The target is the bacterial addiction module toxin RelE.

Target sequence: MAWTVEVSDIAEKQLRKLDRPIQKRILDWLDDRLEGCKNPRHFGEPLKGDLLGLWRYRIGNYRIICEIQEDHLVVLALNIGHRREIYR

Starting nanobody sequence: EVQLVESGGGLVQPGGSLTLSCAASGSIGRIIIMAWYRQAPGKKRELVAEINGSGIANYMDSVKGRFTISRDNAKNSVYLQMNSLRAEDTAVYYCAAKVPGYRYRGITHWGQGTLVTVSS

Folding the sequences together gives this model.
């Protein structure tokens, strides 16, 4: 069973605002770690508080907030941004 | 393919309420996110609210506390309850959806839009 990465419109726009090398670094990480993986939770941490039920991934100084959708085998990126700017 | 049909737009007075509906048809079992967008004259289309498969919703700041997005998975429909409407909410409202297979492209499907006018 292999998981697929998908991106919300918000996360896509956030990604496209980043410098091109950072976009590539994030996309490469998603392709290398999450796309096709057997266990997406292995690479990240659960969030707490208002974001309970969501997962966070770290790529250098950047963060990706995701929903893990078991029924679709999809890791859905909801927000992508610098660690100082991403708070949900 | 997925088709989205909006309804419920109309003319309403400031302070009033309106419910928009969007029915999805076609290959709908793959929809992983549904949303409402709006576009006012002379402005860019903007996200109003989105809701994922788990029922987690996100809202633009100006509508928080006034608008509620909800999803009926049995009817493959999404709703936008709009309360305390203001003139600035006047726009064409679009239903939107994402299905898997388009990777890093966000919204993949759009409805035709329904006009909401908030005016005395």
């Amino acid at each position: 069973m292999a998981w697929t990465v998908e991106v919300s419109d918000i996360a896509e726009k956030q990604l496209r605002k980043l410098d091109r090398p950072i976009q590539k670094r994030i996309l490469d990480w998603l392709d290398d770690r999450l796309e096709g993986c057997k266990n997406p939770r292995h690479f990240g941490e659960p969030l707490k508080g208002d974001l309970l039920g969501l997962w966070r991934y770290r790529i250098g100084n950047y963060r990706i907030i995701c929903e893990i959708q078991e029924d679709h085998l999809v890791v859905l990126a909801l927000n992508i941004g610098h660690r100082r700017e991403i708070y949900r | 393919e997925v088709q989205l049909v909006e309804s419920g737009g109309g003319l309403v007075q400031p302070g009033g309420s309106l419910t928009l509906s969007c029915a999805a048809s076609g290959s709908i079992g793959r929809i992983i996110i549904m949303a409402w967008y709006r576009q006012a004259p002379g402005k860019k289309r903007e996200l109003v609210a989105e809701i994922n498969g788990s029922g987690i919703a996100n809202y633009m700041d100006s509508v928080k506390g006034r608008f509620t997005i909800s999803r009926d998975n049995a009817k493959n429909s999404v709703y936008l309850q709009m309360n305390s409407l203001r003139a600035e909410d006047t726009a064409v409202y679009y239903c939107a959806a994402k299905v898997p297979g388009y990777r890093y492209r966000g919204i993949t499907h759009w409805g035709q839009g329904t006009l909401v006018t908030v005016s005395s």

All structures and binding outcomes here are computed predictions, not measurements.

## Round 1: position 29

Once G to D at position 29 is introduced (numbering runs sequentially along each chain), the nanobody is predicted to become a tighter binder. The starting design has no reliable placement on RelE, whereas this variant settles with D29, in CDR1, hydrogen bonding to target H72. That bond uses the backbone of D29, so the aspartate may help indirectly, by restricting a loop that glycine leaves flexible. This variant becomes the reference, the best design so far, on which the next round builds.

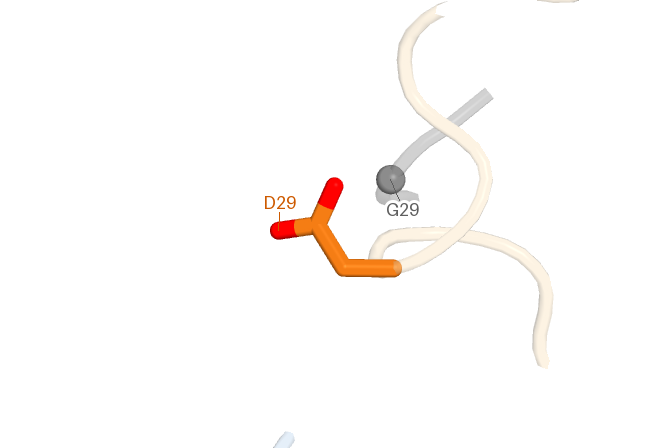
G to D at position 29, with the old residue gray and the new one orange; target residues, blue in close-ups, are too distant to appear here. In every panel, a dashed line is a polar contact in that particular model; the text follows the consensus of the predictions, so the two can differ.

## Round 2: positions 52 and 53

The predicted effect of N to R at position 52 with G to F at position 53 is strongly unfavorable. In the reference, N52 of CDR2 hydrogen bonds to target E67 and rests against E67 and L78, while binder G53 only grazes target E67 and Q69. The variant cannot be placed reliably. Two bulky side chains may crowd this patch, though their effects cannot be separated. Neither mutation is kept.

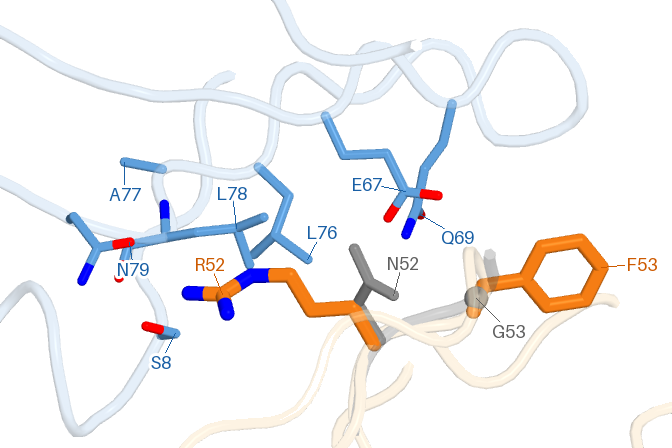
N to R at position 52 and G to F at position 53, overlaid on the reference pose near target E67, Q69 and L78.

## Round 3: position 50

With E to W at position 50, the binder is expected to bind far less tightly. E50, in CDR2, hydrogen bonds to target S8 and lies against I10. With tryptophan, no convincing binding arrangement emerges, plausibly because the large ring cannot reproduce the polar contact in the same space. E50 stays.

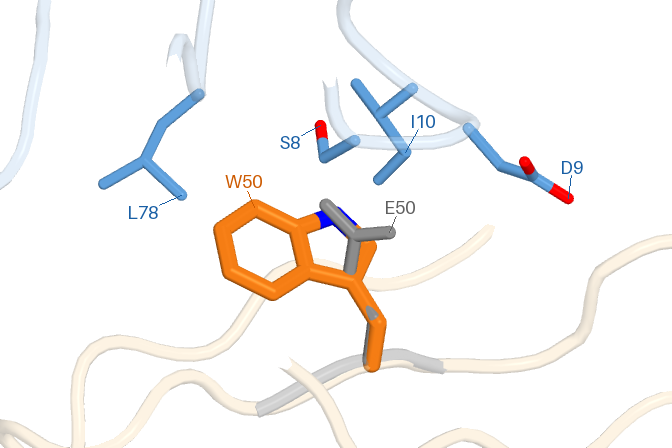
E to W at position 50, overlaid on the reference pose beside target S8, D9, I10 and L78.

## Round 4: positions 58 and 106

Two mutations are made: N to G at position 58 and G to K at position 106. The predicted outcome for binding is a large improvement. In CDR3, G106 hardly reaches target V7 and D9, but K106 forms a salt bridge with D9, lies against E6 and V7, and hydrogen bonds to the V7 backbone. Its own backbone bonds to target E6. In CDR2, G58 gives up most of the asparagine's contact with target I10.

Elsewhere, binder K98 moves its salt bridge from target E6 to D9, and framework M60 meets target K13. Binder Y104 loses contact with target V7, and binder E50 now sits near the like charge of D9. A lysine beside acidic residues is an appealing explanation, but neither mutation is tested alone. Both enter the reference.

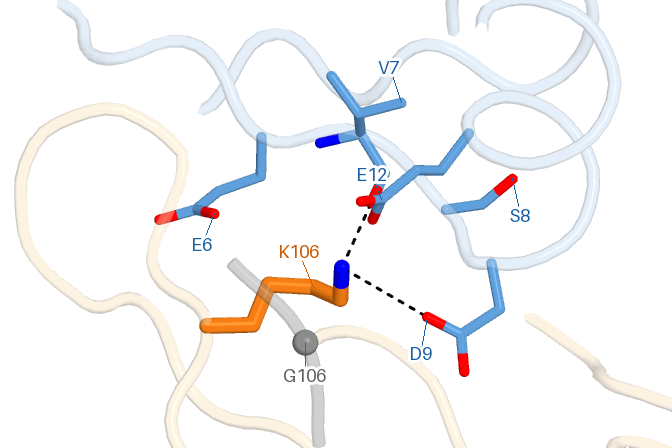
G to K at position 106, with the previous binder overlaid on the new pose near target E6, V7, S8 and D9.

## Round 5: positions 31 and 58

Under I to L at position 31 and G to Y at position 58, predicted affinity moves sharply downward. Both original residues make only glancing contacts, I31 of CDR1 with target H72 and G58 with target I10, yet the variant has no dependable pose. Tyrosine may be too large for the space beside I10, although this pair alone cannot show that. The reference is unchanged.

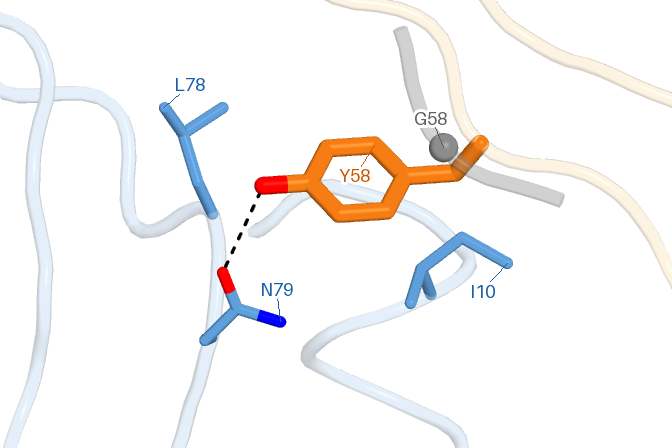
G to Y at position 58, with target I10, L78 and N79.

## Round 6: position 100

When P to W at position 100 is applied, binding is predicted to weaken greatly. Either residue at this CDR3 position rests on target V74, and the losses appear farther along the loop. Binder Y104 loses its backbone hydrogen bond with target V5 and its packing against D31, and binder K106 no longer lies against target E6. The bulky ring probably distorts the loop, and P100 is retained.

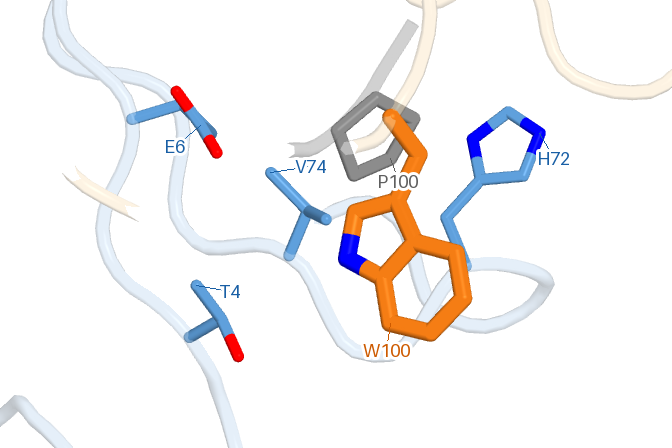
P to W at position 100, with target T4, E6, H72 and V74.

## Round 7: position 31

Once I to L at position 31 is introduced alone, the nanobody becomes a weaker binder in the prediction. Leucine brushes target H72 just as isoleucine does, and binder I33 gains contact with target S8, so the contacts do not explain the decline. The loss is smaller than in round 5, suggesting that Y58 adds damage there. I31 stays.

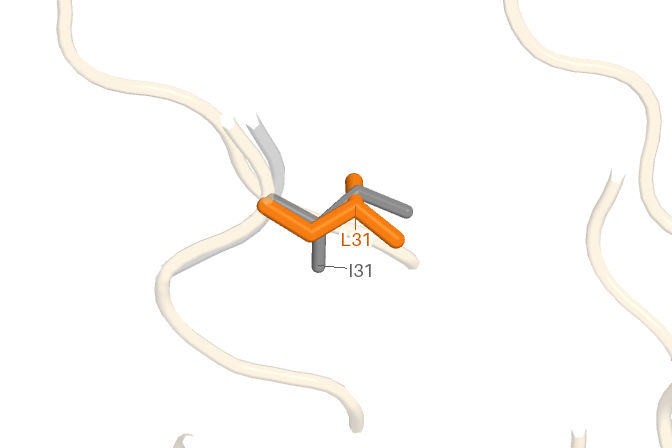
I to L at position 31, with no target residue near enough to be drawn.

## Round 8: position 50

For E to V at position 50, the computed effect on binding is strongly unfavorable. In the current reference, E50 hydrogen bonds to target S8 and to the backbone of D9 and I10, while also resting against I10. Valine's side chain can make none of those bonds, and the variant finds no reliable placement. The bonds seem to outweigh any repulsion from target D9, and the mutation is dropped.

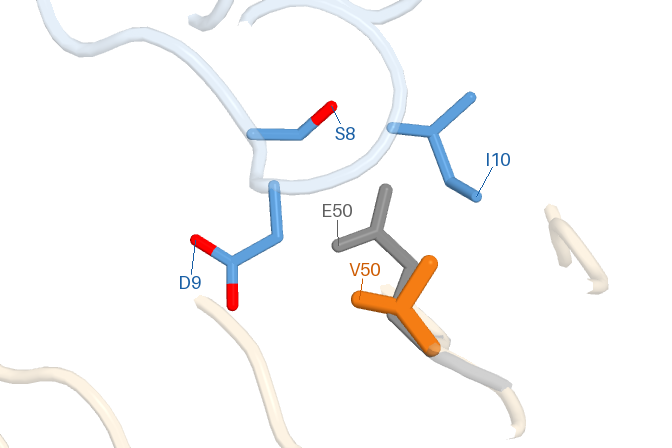
E to V at position 50, overlaid on the reference pose beside target S8, D9 and I10.

## Round 9: position 50

With E to R at position 50, the binder is expected to bind much less tightly. A positive charge near target D9 looks attractive on paper, but no trustworthy pose results. Glutamate can accept hydrogen bonds from backbone NH groups, whereas arginine's side chain is a donor. The lack of an acceptor could explain tryptophan, valine and arginine alike. The reference keeps E50.

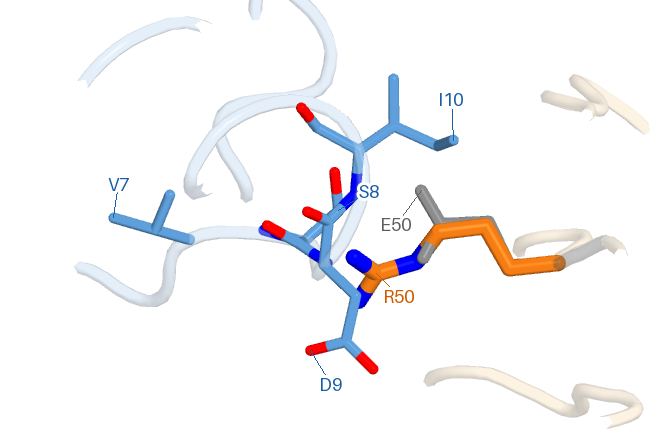
E to R at position 50, overlaid on the reference pose beside target V7, S8, D9 and I10.

## Round 10: position 102

The binder receives Y to G at position 102, and the predicted outcome is an improvement in binding. Y102, in CDR3, has no consistent contact with RelE, while G102 hydrogen bonds through its backbone to target E6. Neighboring R103 gains a backbone hydrogen bond to target T4 and contact with E35, and binder K106 trades packing against target E6 for S8. Glycine's flexibility may let the loop backbone fit more closely. G102 is carried forward.

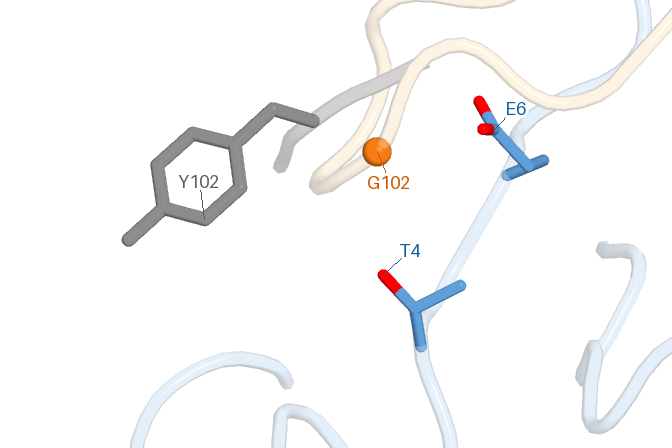
Y to G at position 102, with target T4 and E6.

## Round 11: position 104

Under Y to G at position 104, modeled affinity moves downward. Y104, in CDR3, pairs backbone to backbone with target V5, nestles against V5, L30 and D31, and hydrogen bonds to D31. Glycine merely skims target T4, V5 and E6. Binder R103 also loses its contacts with target T4, D31 and E35, although binder K106 regains packing against E6. The tyrosine appears to help seat this stretch of loop, and it is retained.

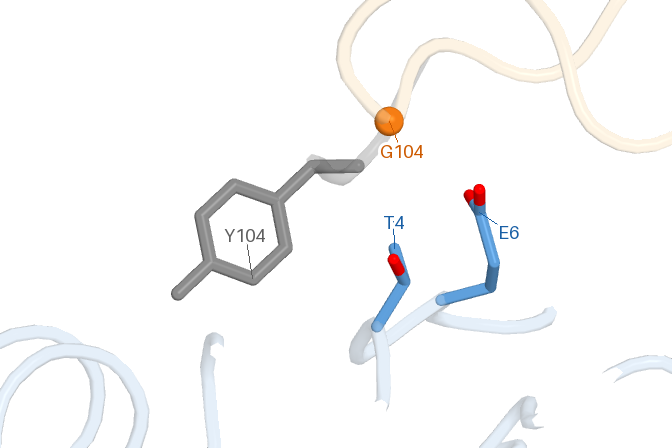
Y to G at position 104, with the reference binder overlaid on the new pose near target T4 and E6.

## Round 12: positions 50 and 104

When E to W at position 50 and Y to K at position 104 are applied, binding is expected to weaken severely. The pair removes both the glutamate that bonds to target S8, D9 and I10 and the ring that lies against target V5, L30 and D31. No credible pose remains. W50 alone has that effect in round 3, so little can be inferred about K104. Both mutations are set aside.

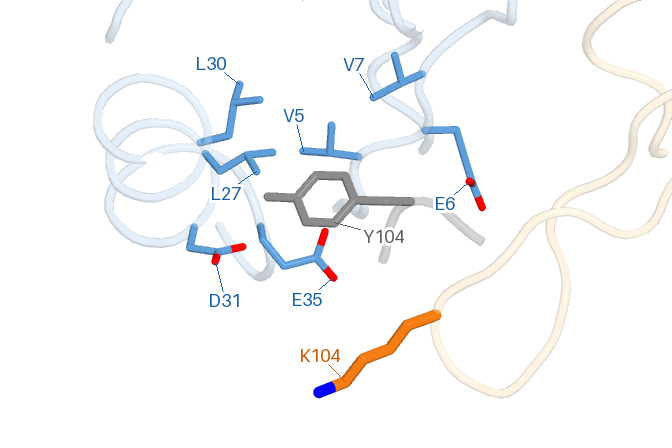
Y to K at position 104, overlaid on the reference pose near target V5, V7, L30 and D31.

## Round 13: positions 100 and 104

Once P to T at position 100 and Y to Q at position 104 are introduced, predicted binding is about the same as before. T100 rests on target H72 instead of V74. Q104 gives up the tyrosine's contacts and only brushes target T4. The backbone hydrogen bonds from binder G101 and G102 to target E6, and from binder R103 to target T4, also disappear.

The contacts do not explain why these losses cost so little, but the result cautions against calling Y104 indispensable. The reference stays as it is.

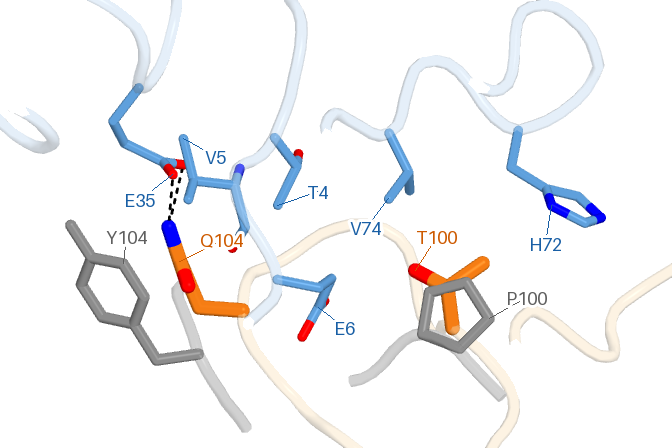
P to T at position 100 and Y to Q at position 104, with the reference binder overlaid on the new pose near target T4, V5, H72 and V74.

## Round 14: position 54

The predicted effect of S to P at position 54 on binding is favorable. S54, in CDR2, hydrogen bonds to target E67 through both its backbone and its side chain. Proline can donate neither bond and simply sits against E67. Its ring may hold the loop in a suitable shape, repaying the lost bonds, though the contacts alone do not establish this. P54 joins the reference.

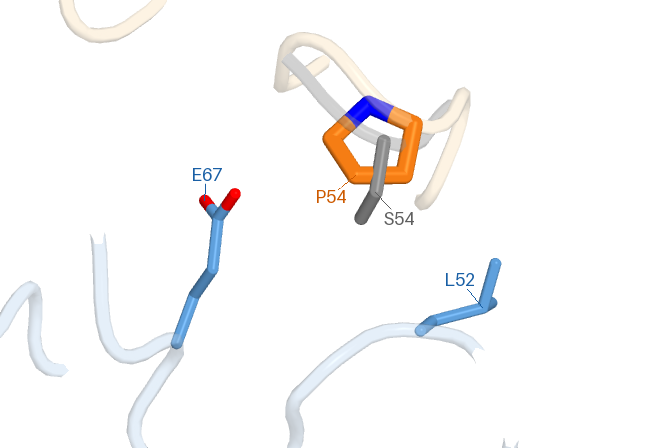
S to P at position 54, with target L52 and E67.

## Round 15: position 33

With I to V at position 33, the binder is expected to bind far less tightly. Both side chains at this CDR1 position lie against target L76, so the contacts leave the size of the loss unexplained. Valine is one carbon smaller and may fill this hydrophobic spot less completely. I33 is kept.

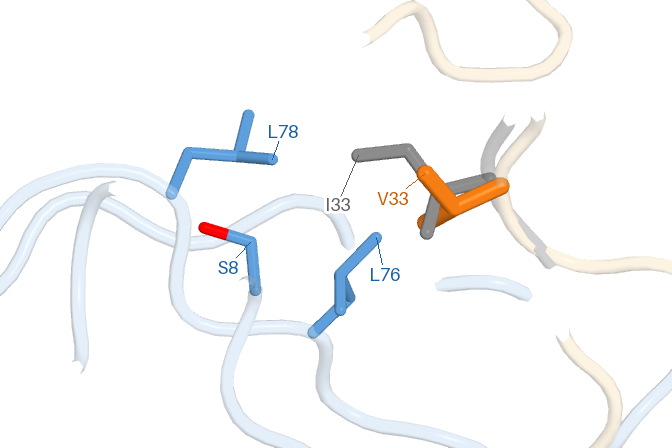
I to V at position 33, with target S8, L76 and L78.

## Round 16: position 32

The mutation is I to L at position 32, and the computed outcome for binding is a steep decline. I32, in CDR1, fits against target E6, Q69 and H72, and its backbone hydrogen bonds to Q69. Leucine keeps all of this and also reaches target V74, so lost contacts are not the explanation. Isoleucine branches nearer the backbone, which may better support the local shape. The reference retains it.

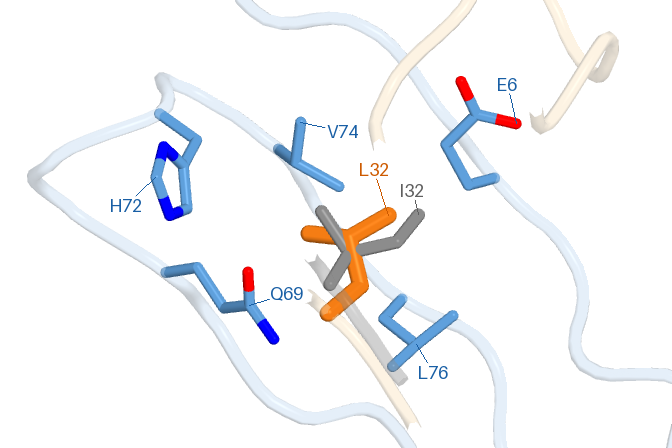
I to L at position 32, with target E6, Q69, H72 and V74.

## Round 17: position 103

Under R to G at position 103, predicted affinity falls. R103, in CDR3, forms a salt bridge with target D31, leans on E35 and bonds through its backbone to T4. Glycine only grazes target E6. Binder G101 and G102 lose their bonds to E6 and binder P100 leaves target V74, while binder M60 gains contact with target I10. Arginine probably tethers the loop to this acidic patch, and it stays.

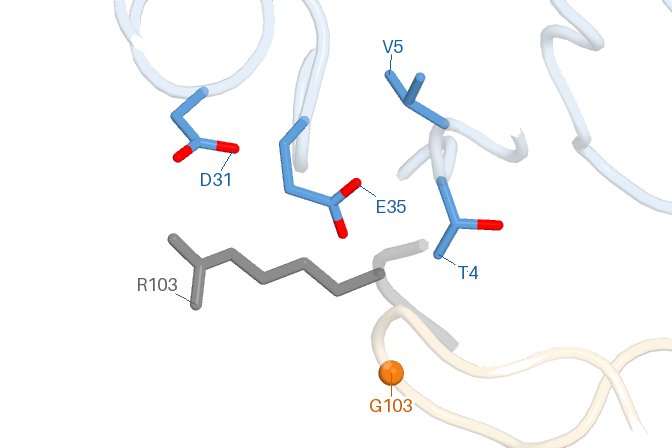
R to G at position 103, with target T4, V5, D31 and E35.

## The best design and what RelE favors

The best design is the reference from round 14, which has a confidently modeled interface and is predicted to bind far better than the start. It carries G to D at position 29, S to P at position 54, N to G at position 58, Y to G at position 102 and G to K at position 106.

Final sequence: EVQLVESGGGLVQPGGSLTLSCAASGSIDRIIIMAWYRQAPGKKRELVAEINGPGIAGYMDSVKGRFTISRDNAKNSVYLQMNSLRAEDTAVYYCAAKVPGGRYRKITHWGQGTLVTVSS

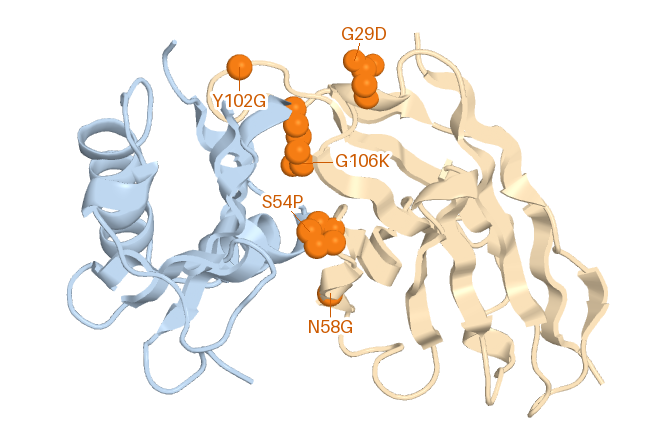
The whole final complex, with RelE pale blue, the binder pale orange and the side chains that differ from the start as orange spheres.

The predictions favor a CDR3 whose backbone hydrogen bonds to target T4, V5 and E6, with positive side chains reaching nearby acids: binder K98 and K106 to target D9, and binder R103 to target D31. Glycine suits binder position 102, but not 103 or 104, where the side chains engage the target. P100 and Y104 supply packing, although threonine and glutamine together do about as well.

In CDR2, the predictions favor glutamate at position 50 to accept hydrogen bonds from target S8, D9 and I10, despite the nearby negative charge. They also favor proline at 54 and compact residues at 52, 53 and 58, though those three are only changed alongside other mutations. In CDR1, they prefer aspartate at 29 and isoleucine at 31, 32 and 33.

The changes to avoid, by these predictions, are removing the acceptor at position 50, placing tryptophan at 100, adding bulk to CDR2, and exchanging the CDR1 isoleucines even for close relatives.